A nanobody against the mobile domain of a PEP-utilising enzyme

The target was a PEP-utilising enzyme mobile domain-containing protein from Alphaproteobacteria: MVKAKARLIRDPRTEALAPGEILVARNTDPGWIAVFSNASAIVVERGSLLSHSAIVAREMGIPCVVALKGALDWIRDGETIEVDGARGVVTRSDV

The starting binder was a nanobody, numbered here sequentially along its chain: QVQLQESGGGLVQAGGSLRLSCAASGSISRIIFMGWYRQAPGKEREFVAAIYSPGLTYYADSVKGRFTISRDNAKNTVYLQMNSLKPEDTAVYYCAVFLRSGKYKLYWGQGTQVTVSS

The site on the target combined a loop bearing Pro30 with two helical stretches, one carrying Ile33, Ala34, Phe36 and Ser37, the other His52, Ile55, Val56, Glu59 and Met60. Every structure and outcome here was computed, and none comes from a binding experiment. Each step mutated the current lead, initially the starting nanobody, and was compared with it.

The first step combined Tyr52Trp and Leu56Gln in CDR2. The tyrosine had packed against the target's Pro30, His52 and Val56 and hydrogen-bonded to that histidine, while the leucine lay on target Ile55. The calculation strongly disfavored the pair and found no reliable binding mode. A bulkier ring or a polar amide on the isoleucine could each have been responsible.

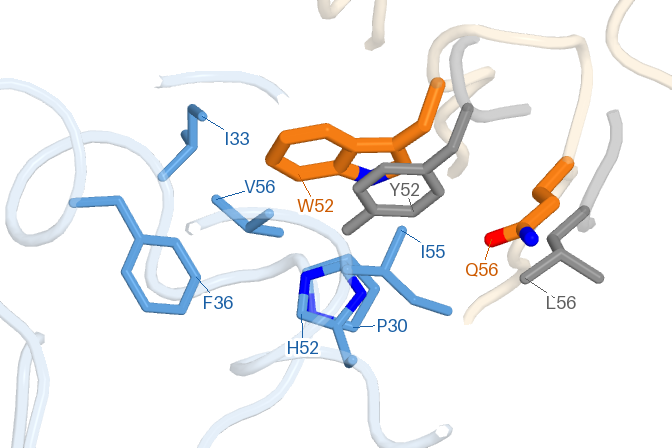
Tyr52Trp and Leu56Gln near target Pro30, His52, Ile55 and Val56, with old side chains gray, new ones orange and target residues blue. The close-ups each come from a single predicted structure, whose polar contacts are dashed; the text goes by what most predictions agree on, which may be fewer bonds.

Next came Lys105Tyr in CDR3, where the lysine only grazed target Ser37. This was heavily disfavored, and the nanobody could no longer be placed with confidence. So marginal a contact did not explain the result.

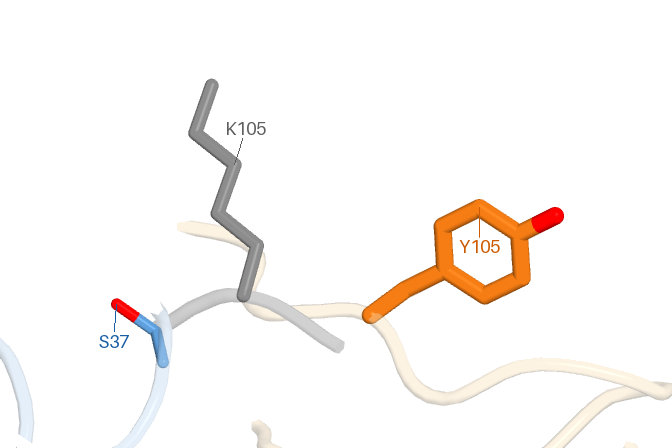
Lys105Tyr beside target Ser37.

Ile32Val in CDR1 was then paired with Leu56Ile. The isoleucine had rested on target Glu59 and Met60, the leucine on Ile55. The calculation had no real preference, so the lead stayed. The valine kept Glu59 but lost Met60, and target Ile55 was now met by both the new isoleucine and binder Tyr52. Modest exchanges among aliphatic side chains seemed tolerable here.

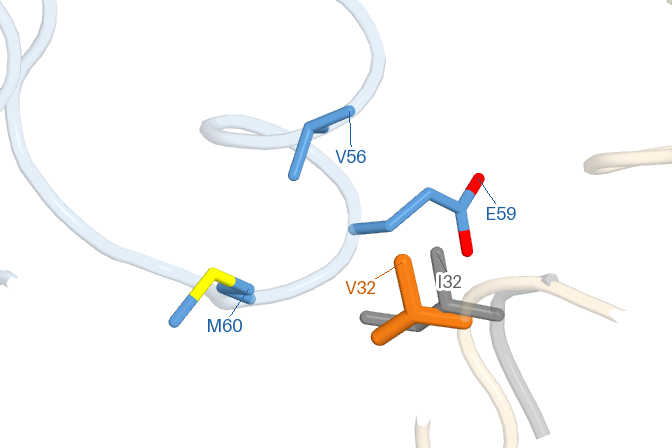
Ile32Val with target Val56, Glu59 and Met60.

The following step joined Tyr58Phe in CDR2 to Leu106Asp in CDR3. The tyrosine had touched target Pro30, and the leucine Ile33 and Ala34. The calculation favored this variant, and it became the current lead. Phe58 reached the target's His52 as well as Pro30, while Asp106 kept only Ile33. In the framework, binder Tyr37 gained packing on target Pro30 and Ile33, and binder Phe47 on Gly31. Meanwhile the binder's Ile32 left Met60, its Tyr52 left Pro30, and its Ser53 lost a hydrogen bond to Glu59. Closer seating of the framework may have outweighed those losses, but neither mutation could be credited alone.

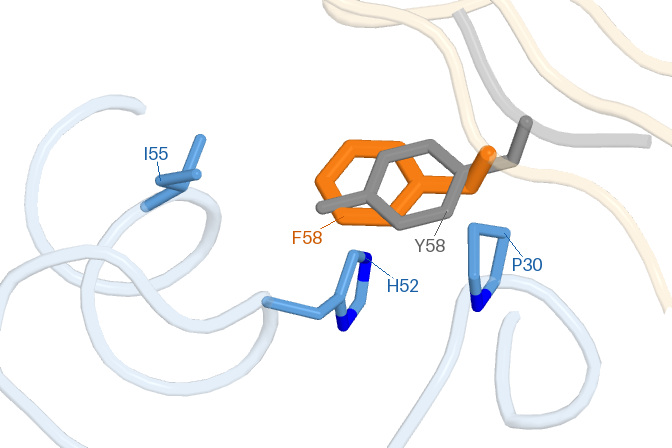
Tyr58Phe with target Pro30, His52 and Ile55.

Leu56Val was tried together with Ala96Trp, at the base of CDR3. The leucine lay against target Ile55, and the alanine scarcely reached Ile33. Strongly disfavored, the variant had no dependable pose. There may have been no room for tryptophan in place of a methyl group, though the shorter valine could also have contributed.

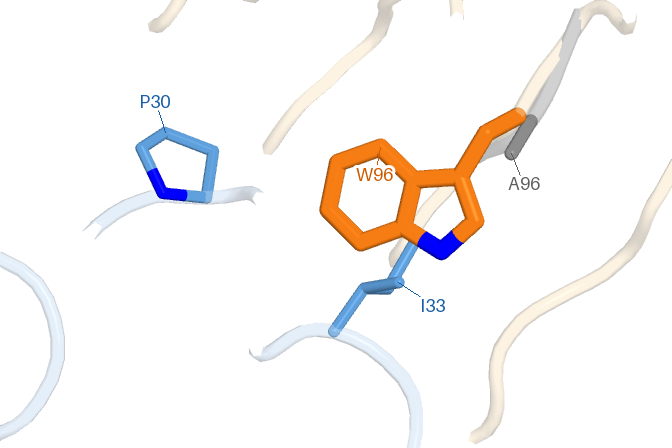
Ala96Trp near target Pro30 and Ile33, with the variant laid onto the earlier design's pose.

Another step combined Phe33Met in CDR1 with Phe58Tyr, which restored the original residue. Both phenylalanines had touched target Pro30, with Phe33 also on Ile33 and Phe58 on His52. The pair was neither favored nor disfavored, and was not kept. Met33 held only the isoleucine, while Tyr58 retained both partners. Among other shifts, the framework gave up some of its new packing and binder Ile32 regained target Met60. Apparently a flexible nonpolar chain could serve at 33, and either ring at 58, at least in combination.

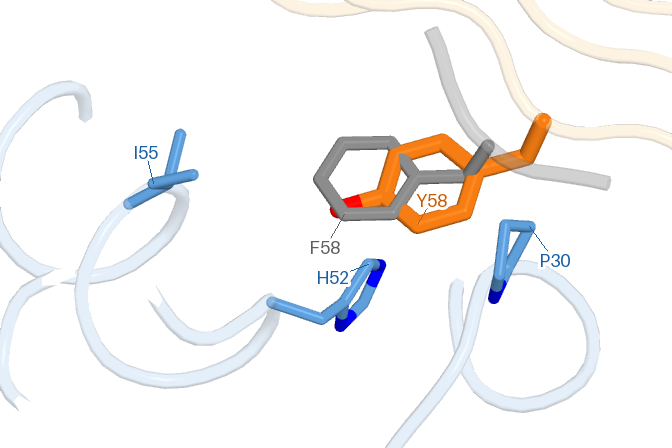
Phe58Tyr with target Pro30, His52 and Ile55.

In CDR3, Phe98Trp came with Tyr104Gln. The phenylalanine had nestled among target Ile33, Phe36, Ser37 and Met60, and the tyrosine had packed on Met60 and hydrogen-bonded to its backbone. The calculation weighed heavily against them, yielding no trustworthy complex. Crowding at 98 and loss of the ring at 104 were both plausible causes.

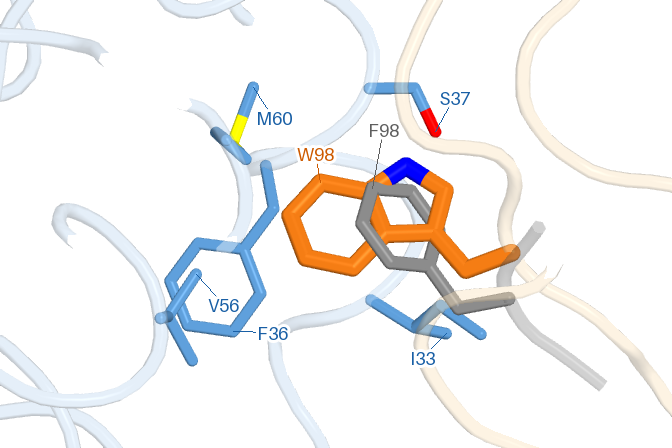
Phe98Trp among target Ile33, Phe36, Ser37, Val56 and Met60.

Phe33Tyr added just a hydroxyl to the ring lying on target Pro30 and Ile33. It was strongly disfavored. The tyrosine kept both contacts and even hydrogen-bonded to the proline's backbone, but binder Tyr37 lost its packing on that proline. Perhaps burying a polar group cost more than the bond repaid, which would fit the tolerance of methionine here.

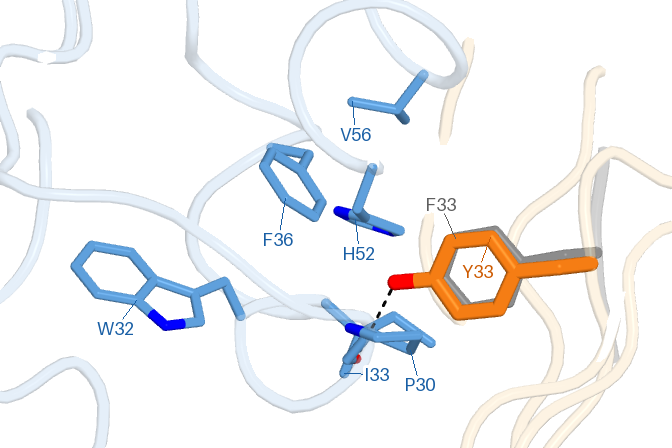
Phe33Tyr with target Pro30, Trp32, Ile33, Phe36, His52 and Val56.

Phe58Gly removed the side chain that covered target Pro30 and His52. The calculation disfavored it by a wide margin. Glycine made no lasting contact, and the interface shifted: binder Ile32 and Phe33 gained contact with target Val56, while the binder's Phe47, Tyr52 and Leu56 lost Gly31, Glu59 and Ile55 respectively. The ring had probably helped hold its neighbors in register.

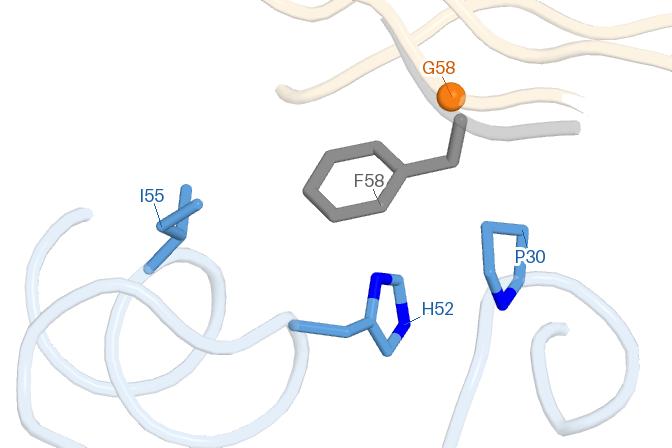
Phe58Gly with target Pro30, His52 and Ile55.

Tyr52Pro was then combined with the reversion Asp106Leu. In the current lead, the tyrosine hydrogen-bonded to target His52 and also packed on Ile55, Val56 and Glu59, while the aspartate touched Ile33. This variant was sharply disfavored, with no convincing pose. Since leucine had been workable at 106 in the starting design, suspicion fell on proline, which lacks the tyrosine's reach and constrains the backbone.

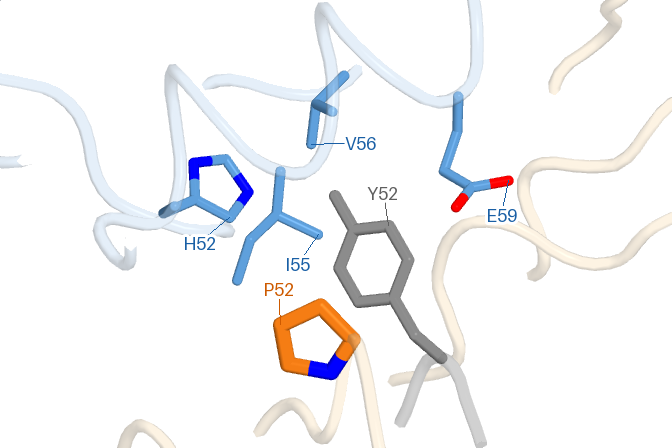
Tyr52Pro with target His52, Ile55, Val56 and Glu59.

Tyr104Phe took the hydroxyl off the ring that packed on target Met60, and with it a hydrogen bond to that residue's backbone. The mutation was favored by the calculation and carried into the current lead. Phe104 stayed on Met60 and added target Ser37. Freed from satisfying a polar group, the ring may have settled better against the methionine.

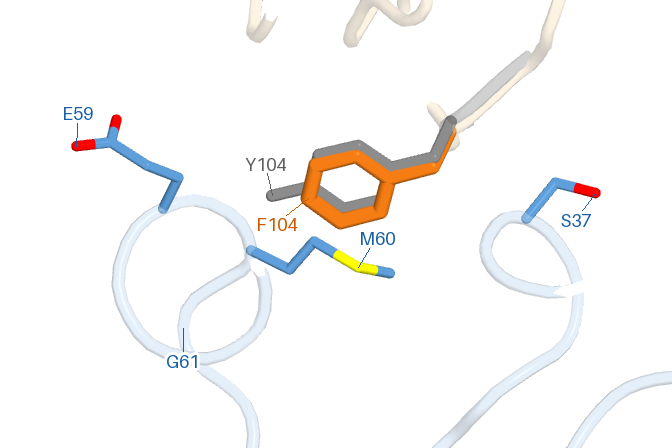
Tyr104Phe with target Ser37, Glu59, Met60 and Gly61.

Arg30Trp, in CDR1, replaced a residue that formed a salt bridge with target Glu59 and hydrogen-bonded to its backbone. The calculation strongly disfavored the exchange. Tryptophan still packed on the glutamate and hydrogen-bonded to it, so the missing positive charge was the likely cause.

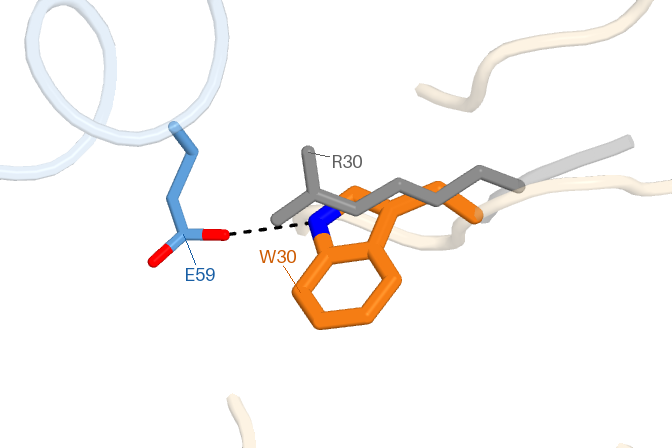
Arg30Trp beside target Glu59.

Nearby, Ile32Arg changed a side chain that packed on the same glutamate. It too was heavily disfavored, leaving the binding mode uncertain. Although opposite charges might have paired, this position seemed to suit a compact nonpolar residue such as isoleucine or valine.

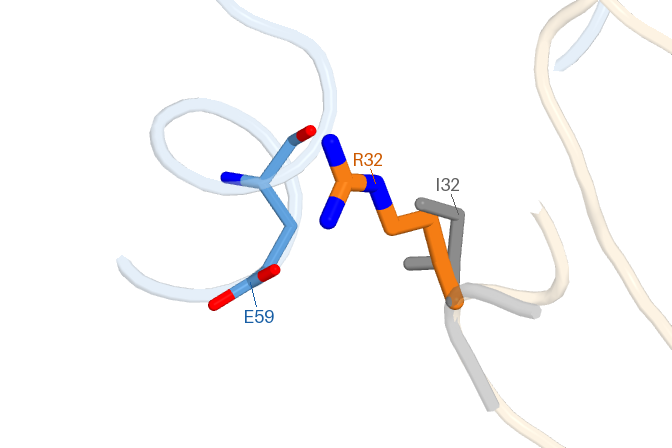
Ile32Arg near target Glu59, with the variant laid onto the earlier design's pose.

Tyr52Trp returned, now with Phe98Arg. The tyrosine had spanned the target helix from His52 to Glu59, and the phenylalanine had sat among Ile33, Phe36, Ser37 and Met60. Together they were strongly disfavored, and no credible complex emerged. A charge on that mostly nonpolar patch was probably costly, but the tryptophan's share could not be separated.

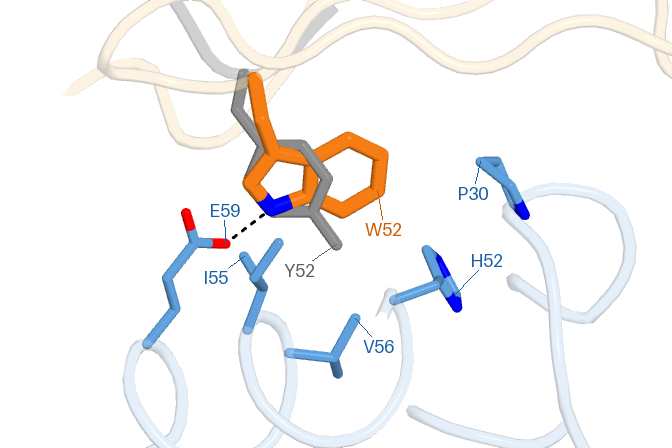
Tyr52Trp with target Pro30, His52, Ile55, Val56 and Glu59.

Ala50Tyr enlarged a CDR2 residue whose methyl group touched target Pro30. The calculation disfavored it severely and settled on no firm pose. With binder rings already surrounding the proline, there was probably no space for another.

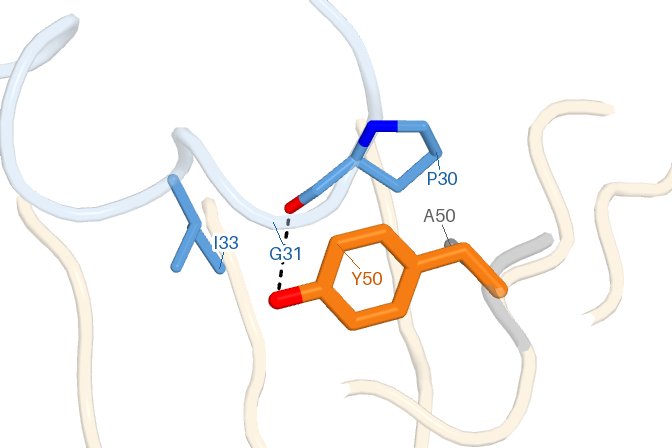
Ala50Tyr with target Pro30, Gly31 and Ile33.

Tyr52Leu and Phe58Leu replaced two rings that shared target His52, the first also lying on Ile55, Val56 and Glu59, the second on Pro30. The pair was disfavored by a large margin, without a reliable placement. Leucines kept the nonpolar character, which suggested that ring shape, reach or the tyrosine's hydrogen bond had mattered.

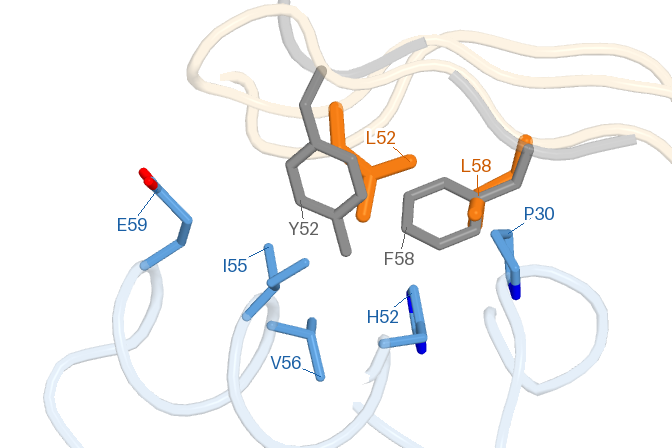
Tyr52Leu and Phe58Leu near target Pro30, His52, Ile55, Val56 and Glu59, with the variant laid onto the earlier design's pose.

The best design overall carried Tyr58Phe, Tyr104Phe and Leu106Asp. The calculation strongly favored it over the start, although its predicted interface was only moderately confident. Its sequence was: QVQLQESGGGLVQAGGSLRLSCAASGSISRIIFMGWYRQAPGKEREFVAAIYSPGLTFYADSVKGRFTISRDNAKNTVYLQMNSLKPEDTAVYYCAVFLRSGKFKDYWGQGTQVTVSS

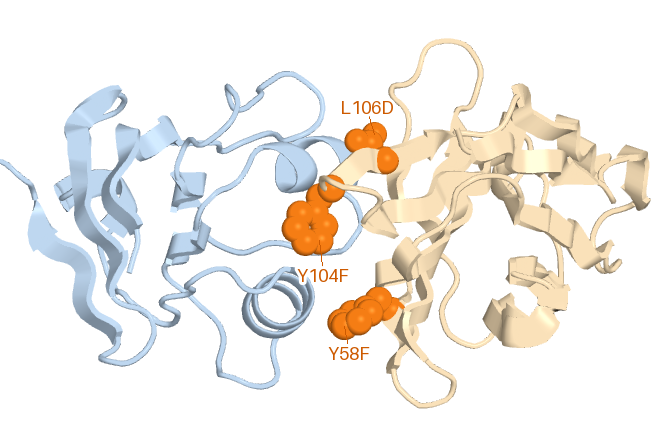
The whole final complex, with the target pale blue, the binder pale orange and side chains that differ from the start as orange spheres.

Taken together, the predictions favored a binder that enclosed the target's Pro30 and Ile33 with aromatic residues at binder positions 33, 37, 47 and 58, leaving a small alanine at 50. Along the target's His52 helix, they favored binder Tyr52 for packing and hydrogen bonding, aliphatic residues at 32 and 56, and Arg30 to pair with target Glu59. Around target Ser37 and Met60, they favored phenylalanines at binder positions 98 and 104. The support for Tyr52 and Phe98 came from their contacts and from paired mutations, and Asp106 was never tested alone.

On the same evidence, the things to avoid were bulk at binder position 50 and possibly 96, arginine at 32, tyrosine at 105, and losing the ring at 58 or the charge at 30. At both 33 and 104, the predictions preferred a plain phenyl ring, even though a hydroxyl could hydrogen-bond to the target's backbone.